The target is NrdR from Aromatoleum aromaticum, a transcriptional repressor. Its site is a largely hydrophobic helical surface, bordered by loops and charged side chains.

Target sequence: MKCPFCGDPNTQVADTRENEGGEVVRRRRRCPKCDKRFTTYERIDLKMPHIVKRNGNRSEFEHDKLAGSMKLALRKRPVTLEALDAAVDRIEAKLLALGEQEVPSEKVGELVMRELKKLDKVAYIRFASVYRNFADVDEFAEVIREVKARPKRNRPAEPPEPTSENDLFRS

Starting minibinder, 79 residues: KLSTKFDKILFKNLKKMLKLIYKKIKKSYKKNKKKFRRYVALFSFLYNLSVRDFGSASRRIRRFLRRQRRLLRRARRLV

Predicted structure:
Amino acid sequence: MKCPFCGDPNTQVADTRENEGGEVVRRRRRCPKCDKRFTTYERIDLKMPHIVKRNGNRSEFEHDKLAGSMKLALRKRPVTLEALDAAVDRIEAKLLALGEQEVPSEKVGELVMRELKKLDKVAYIRFASVYRNFADVDEFAEVIREVKARPKRNRPAEPPEPTSENDLFRS
Amino acid sequence: KLSTKFDKILFKNLKKMLKLIYKKIKKSYKKNKKKFRRYVALFSFLYNLSVRDFGSASRRIRRFLRRQRRLLRRARRLV
């Protein structure tokens, strides 16, 4: 496998672990040329369930479509790509764990909303506004109240550290 | 101009919800002071979100948002 830092094609596996279901193999790799390490994930090429929309239409599950819609909801929000990628992986793992050949699109939307609520409240509201066709102001207000009524202190994102100390917030 | 299908749907639904909330503001004004204040706050929140997301998207959208701003100012005078 090619080194992502220097392009050397002869990277070596230093460690291999499986998740508890045996569905994902996590490998720690080392480049012999630049000595940098990186992690790869291998999974069985399973058939993701088909997505059944409310109108009865069926479509294949598409990773890029799921990730892309979440990215759009998270646009201009202080959420790392690593956190987004981890959330997408959790959604896909849950869909696979259902063991169904088909899942309703409502289930996918529900899983996305659960993850977005943990990642960013504004992205959650954006996605809920697109995903749910609210006909009732009070239903929409409840979603907003849930987000606003939980006044957790803002925790600073942990950016890469600058050389200068005491930079507490970045936009 | 709205550049994605996601943004088109988002704006359509936010616009619909702003209109519905303003109807609730008008109906609650003389009947329930507590609900009136809650709906004004909800309208304000949604208006500010809409401006953040779409405030520079197009002339038509900016015109709509300016109208919403006037409605919000009017409603706030009555709080």
């Amino acid at each position: 496998m090619k080194c992502p830092f220097c392009g050397d094609p002869n990277t070596q596996v230093a460690d291999t672990r499986e998740n508890e279901g045996g569905e994902v193999v996590r490998r720690r790799r080392r480049c012999p040329k630049c000595d940098k390490r990186f992690t790869t994930y291998e999974r069985i090429d399973l058939k993701m369930p088909h997505i059944v929309k409310r109108n009865g239409n069926r479509s294949e599950f598409e990773h890029d479509k799921l990730a892309g819609s979440m990215k759009l909801a998270l646009r201009k929000r202080p959420v790392t790509l690593e956190a987004l990628d981890a959330a997408v992986d959790r959604i896909e793992a849950k869909l696979l764990a259902l063991g169904e050949q088909e899942v309703p699109s409502e289930k996918v939307g529900e899983l996305v909303m659960r993850e977005l609520k943990k990642l960013d409240k504004v992205a959650y509201i954006r996605f809920a506004s697109v995903y749910r066709n609210f006909a009732d102001v009070d239903e929409f207000a409840e979603v907003i109240r849930e987000v606003k009524a939980r006044p957790k202190r803002n925790r600073p994102a942990e950016p890469p550290e600058p050389t200068s100390e005491n930079d507490l917030f970045r936009s | 101009k709205l550049s994605t299908k996601f943004d088109k749907i988002l704006f359509k639904n936010l616009k619909k919800m702003l209109k519905l909330i303003y109807k609730k503001i008008k109906k609650s004004y003389k009947k329930n002071k507590k609900k009136f204040r809650r709906y004004v706050a909800l309208f304000s929140f949604l208006y500010n979100l809409s401006v953040r997301d779409f405030g520079s998207a197009s002339r038509r959208i900016r015109r709509f948002l300016r109208r919403q701003r006037r409605l919000l100012r009017r409603a706030r005078r009555l709080v």

Nothing here is measured at the bench; structures and effects alike are computed predictions.

At the start, the binder's first helix sets Phe6, Ile9 and Leu10 around target Val130, and Met17 against target Phe134, Val137 and Phe140. Its second helix adds hydrophobic contacts through Leu42, Phe45 and Leu46. Each design is built from the best design so far, and its swaps carry forward only if it improves on it.

Here K33R+F36L+F43Y slightly raises predicted binding, and the swaps are kept. None of these positions holds a steady target contact before or after. The binder shifts on the target, but the contacts do not explain the gain.

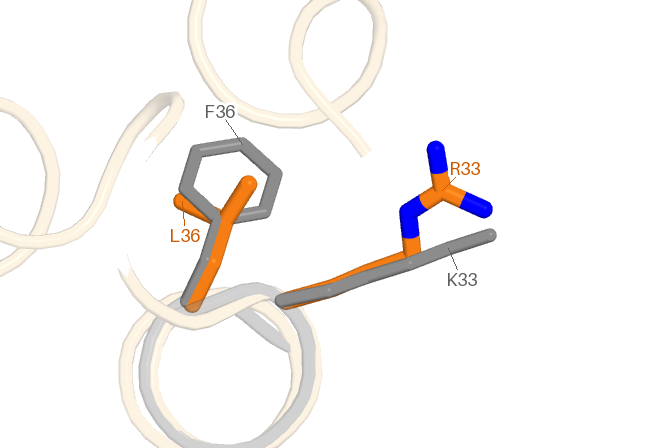
K33R and F36L, with old side chains gray and new ones orange; target residues, blue in close-ups, are too distant to appear here. Only one of the repeated predictions is pictured each time, with dashes for its possible hydrogen bonds; a bond that most other predictions lack is treated as absent in the text.

With I9V+I21V+F45S, the binder is predicted to bind less tightly. The new valines still reach target Val130 and Val137. Binder Ser45, however, gives up the ring's contacts with target Ile125 and Ile144 and hydrogen-bonds to the target's C-terminal tail. Losing hydrophobic cover may be the cost.

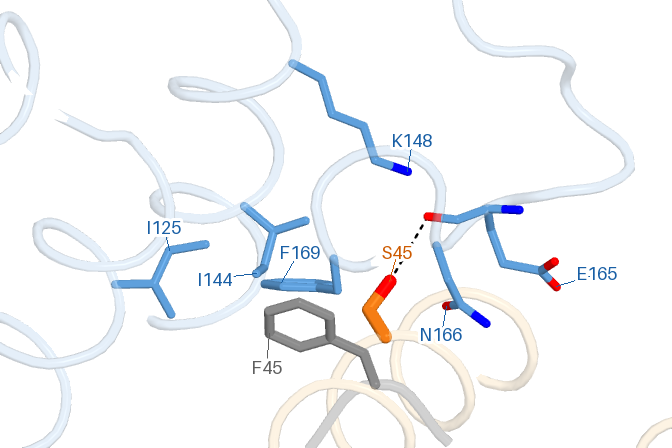
F45S with target Ile125, Ile144, Glu165 and Asn166.

In the model, N13Q+M17Q+I21M appears neutral. Binder Gln13 moves its hydrogen bond from the backbone of target Ser129 to that of Arg132. Binder Gln17 retains only target Phe140, which the new Met21 also reaches, perhaps in compensation.

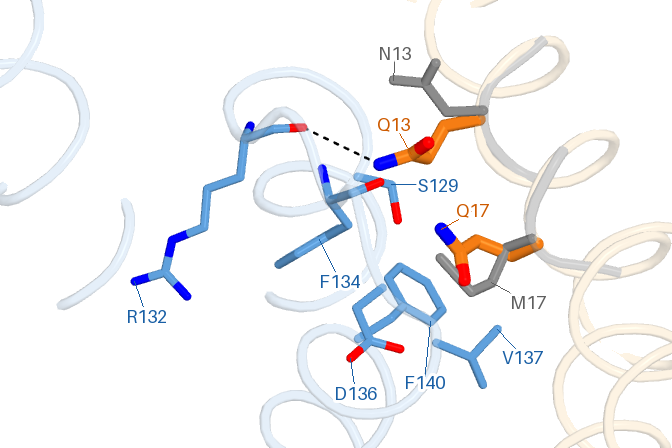
M17Q and N13Q with target Ser129, Arg132, Phe134, Val137 and Phe140.

Carrying S3P+L36A, the binder is expected to bind like the best design so far. Neither the loop position nor the helix position engages the target before or after, which fits the lack of effect.

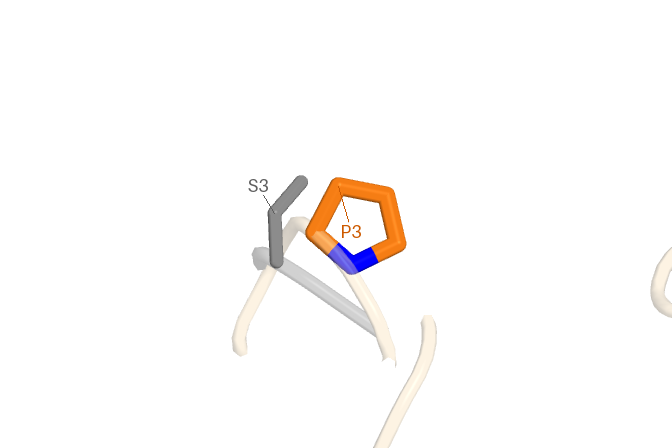
S3P, with no target residue near enough to draw.

Here D7Y+M17I lowers computed binding. Binder position 7 trades a salt bridge with target Arg75 for contacts with target Leu72 and Leu168. Binder Ile17 stays on target Val137 and Phe140 but exchanges Phe134 for Asp136, and binder Lys16 loses its hydrogen bond to the Phe134 backbone. Either swap could be responsible.

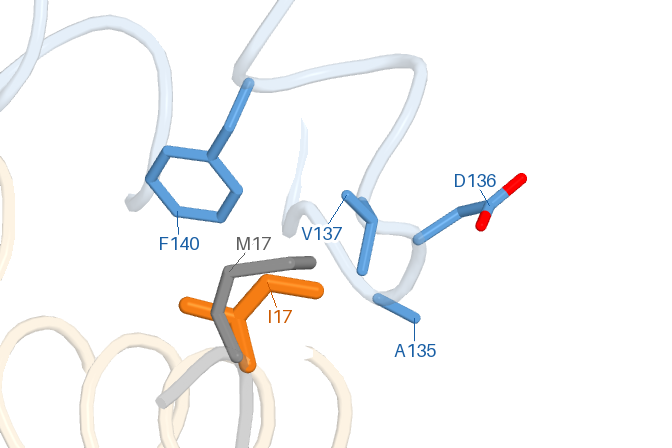
M17I with target Ala135, Asp136, Val137 and Phe140.

With M17V+L20Y+A41I, the modelled binder holds the target less tightly. The new Tyr20 meets target Val137, and the new Ile41 meets the target's tail. Yet binder Val17 leaves target Phe134, and binder Lys24 and Tyr39 come off target Val137. A short, branched side chain may not replace methionine's reach.

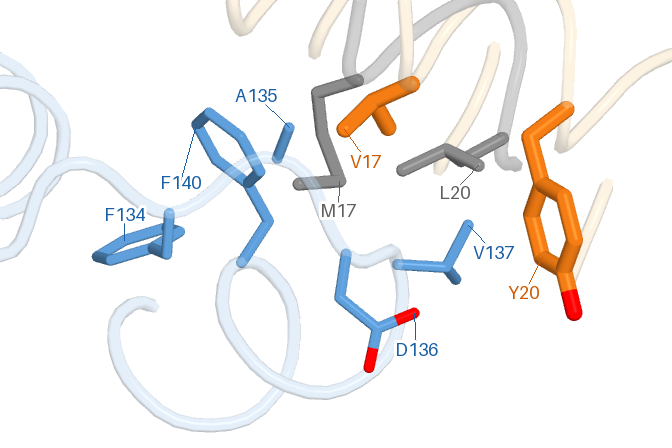
M17V and L20Y with target Phe134, Val137 and Phe140.

By prediction, S28T+D53A+L65F is neutral. Binder positions 28 and 65 stay out of contact. Binder Ala53 cannot keep the salt bridge to target Arg126, while binder Leu49 settles against target Val122 and Ile125. The bridge may be dispensable, or the new packing may offset its loss.

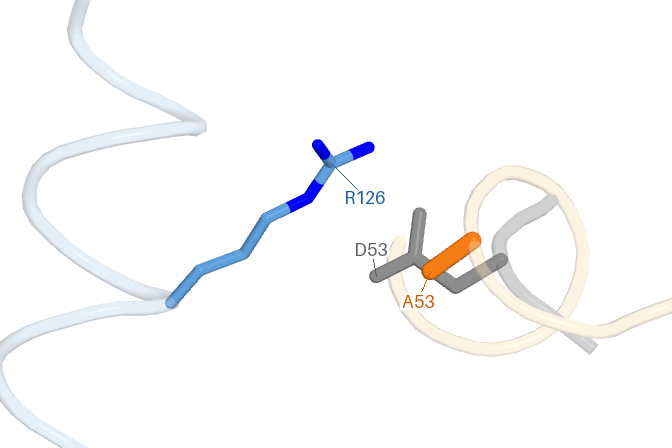
D53A beside target Arg126.

Carrying M17L+L42M+D53W, the binder is predicted to bind slightly worse than the best design so far. Binder Leu17 keeps methionine's partners, while binder Met42 exchanges target Phe140 for Val137. The tryptophan replaces a salt bridge with packing against target Val122, Ile125 and Arg126, to no net benefit in this combination.

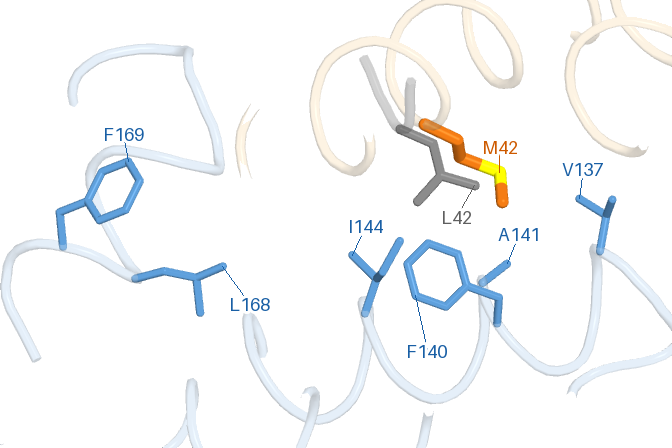
L42M with target Val137, Phe140, Ala141 and Ile144.

Here M17I+R38H+Y39M keeps predicted binding steady. Binder Ile17 again loses target Phe134, and binder Met39 drops tyrosine's contacts with target Val137 and Asp138. Binder His38 removes a positive charge near target Arg145 and hydrogen-bonds to target Glu165, which may balance those losses.

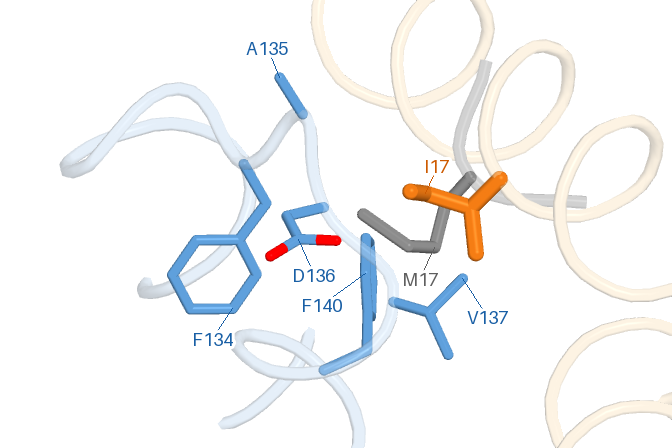
M17I with target Phe134, Ala135, Asp136, Val137 and Phe140.

With R33K+L36A+S44A, the binder is expected to bind slightly less tightly. Binder positions 33 and 36 remain clear of the target, and the new Ala44 only grazes it. The binder shifts, parting its Phe6 from target Phe127 and its Lys16 from the target's Phe134 backbone, so the effect may be indirect.

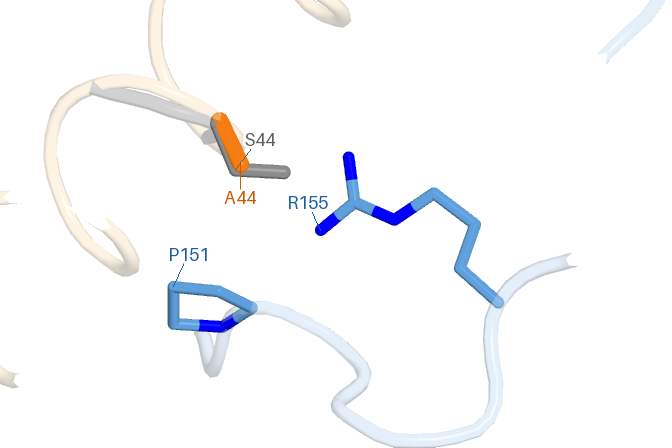
S44A near target Pro151 and Arg155.

In the model, S3P+K19I+K26I appears neutral. None of these positions has a lasting target contact before or after, so the added hydrophobic side chains presumably have nothing on the target to bury against.

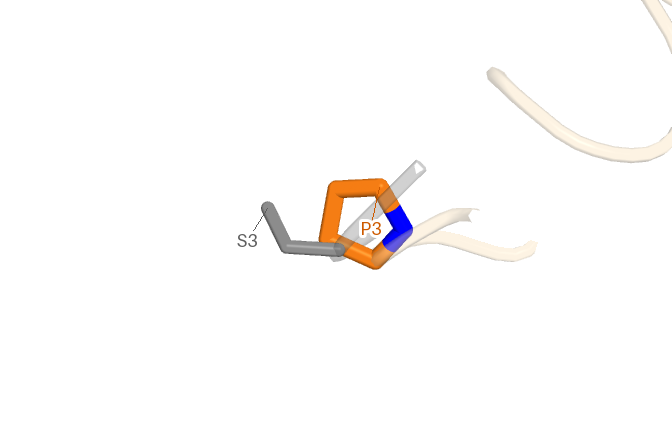
S3P, with no target residue within drawing range.

Carrying F6M+K16T+R37Y, the binder is predicted to bind far worse than the best design so far. Binder Phe6 nestles among target Leu72, Ala73, Arg126, Phe127 and Val130, whereas methionine reaches only Leu72. Binder Thr16 touches target Phe134 but loses lysine's hydrogen bonds to that backbone and to target Asn133. Binder position 37 makes no contact, so the lost ring and hydrogen bonds are the likely causes, though they cannot be separated.

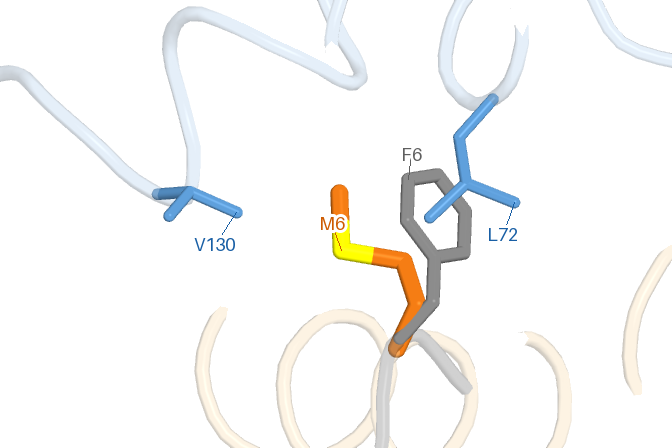
F6M with target Leu72 and Val130.

Here L46T+L71R raises computed binding, and both swaps carry forward. Binder Thr46 rests against target Phe140 as leucine did, and position 71, in the binder's third helix, stays off the target. The contacts offer no clear reason for the gain.

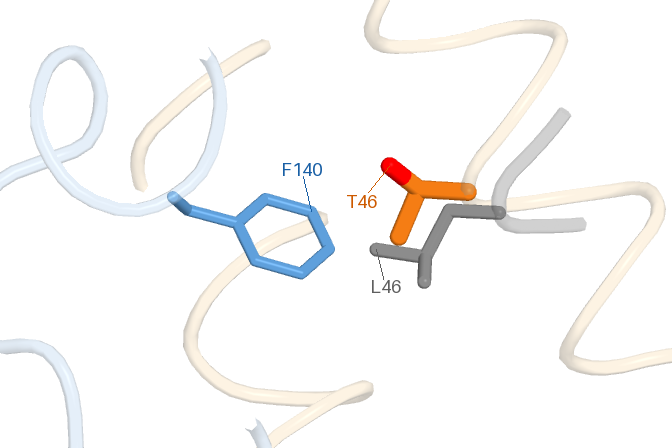
L46T beside target Phe140.

With M17L+I21L+A41Y, the modelled binder holds the target less tightly. Both leucines keep their predecessors' partners, and the new tyrosine hydrogen-bonds to target Lys148. However, binder Tyr39 slips off target Val137 and binder Thr46 off target Phe140, suggesting that the swaps disturb neighbouring packing.

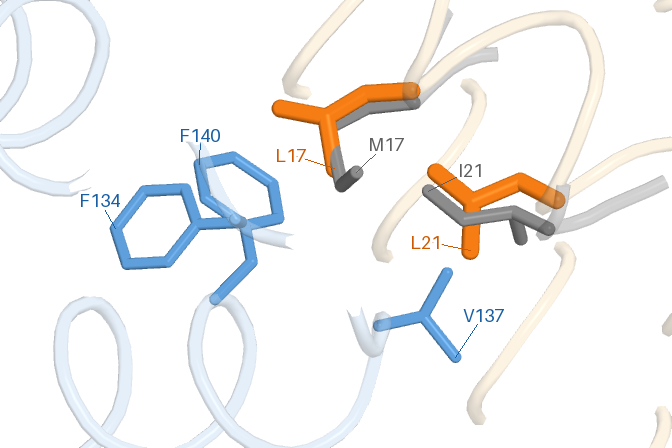
M17L and I21L with target Phe134, Val137 and Phe140.

By prediction, F45M+N48I+D53W is neutral. Binder Met45 leaves target Ile125 and Ile144 for Lys148 and Glu165, and the new Ile48 also meets Glu165. Binder Trp53 lies against target Arg126 in place of the salt bridge. Gains and losses may cancel.

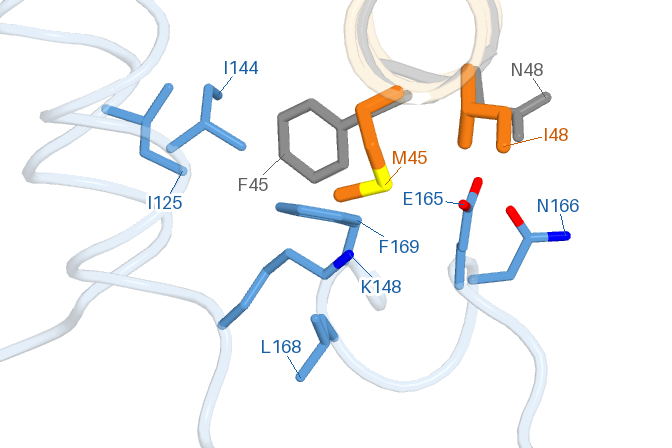
F45M and N48I with target Ile125, Ile144, Lys148 and Glu165.

Carrying S28T+R33K+L49F, the binder is predicted to bind better than the best design so far, and takes its place. Binder Leu49 only brushes target Val122 and Ile125, whereas the larger phenylalanine covers both and reaches target Arg126. Binder positions 28 and 33 make no steady contact, so filling this patch is the likeliest explanation, although L49F is not tested alone.

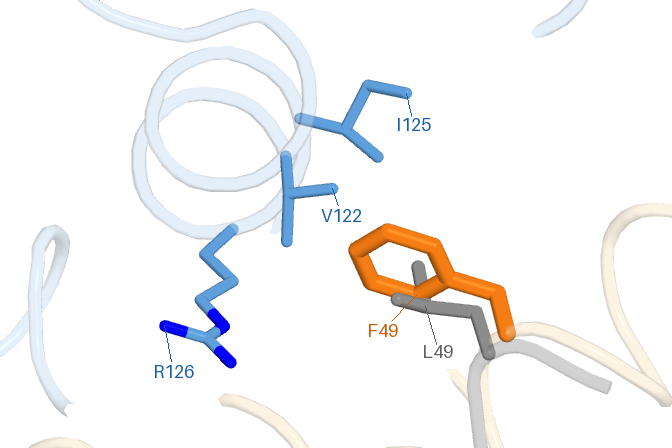
L49F with target Val122, Ile125 and Arg126.

Here D7Y+T46L keeps computed binding steady. Binder Tyr7 forfeits the salt bridge but lies against target Leu72 and Arg75, hydrogen-bonding to target Arg126 and the Leu72 backbone. Binder position 46 touches target Phe140 either way. Both swaps may be harmless, or they may offset each other.

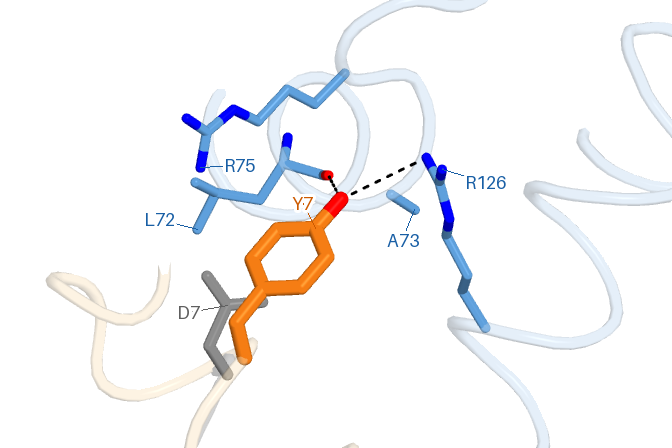
D7Y with target Leu72, Ala73, Arg75 and Arg126.

The best design overall is the one produced by S28T+R33K+L49F. With binder Lys33 restored, it differs from the start by S28T+F36L+F43Y+L46T+L49F+L71R. It is predicted to bind far better than the start, and its interface is modelled with confidence.

Final sequence: KLSTKFDKILFKNLKKMLKLIYKKIKKTYKKNKKKLRRYVALYSFTYNFSVRDFGSASRRIRRFLRRQRRRLRRARRLV

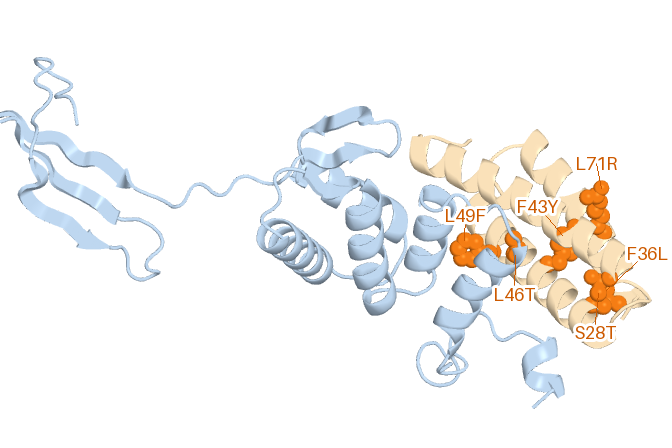
The final complex, with the target pale blue, the binder pale orange and side chains that differ from the start as orange spheres.

On the binder's first helix, the predictions favor an aromatic ring at position 6, set among target Leu72, Phe127 and Val130 and supported by the binder's aliphatic Ile9 and Leu10. They favor binder Lys16 hydrogen-bonding to the target's Asn133 and Phe134, and a long, flexible Met17 spanning target Phe134, Val137 and Phe140. No design replacing that methionine improves, though each carries other swaps too.

On the second helix, they favor hydrophobic cover of target Val122, Ile125, Phe140 and Ile144 by binder Leu42, Phe45 and Phe49, with threonine or possibly leucine at position 46. The salt bridges from binder Asp7 and Asp53 look replaceable when other contacts form.

The predictions argue against giving up binder Phe6 and Lys16 together and, more tentatively, against a small polar residue at position 45. They also give little reason to chase the target's tail, since new contacts there accompany no improvement.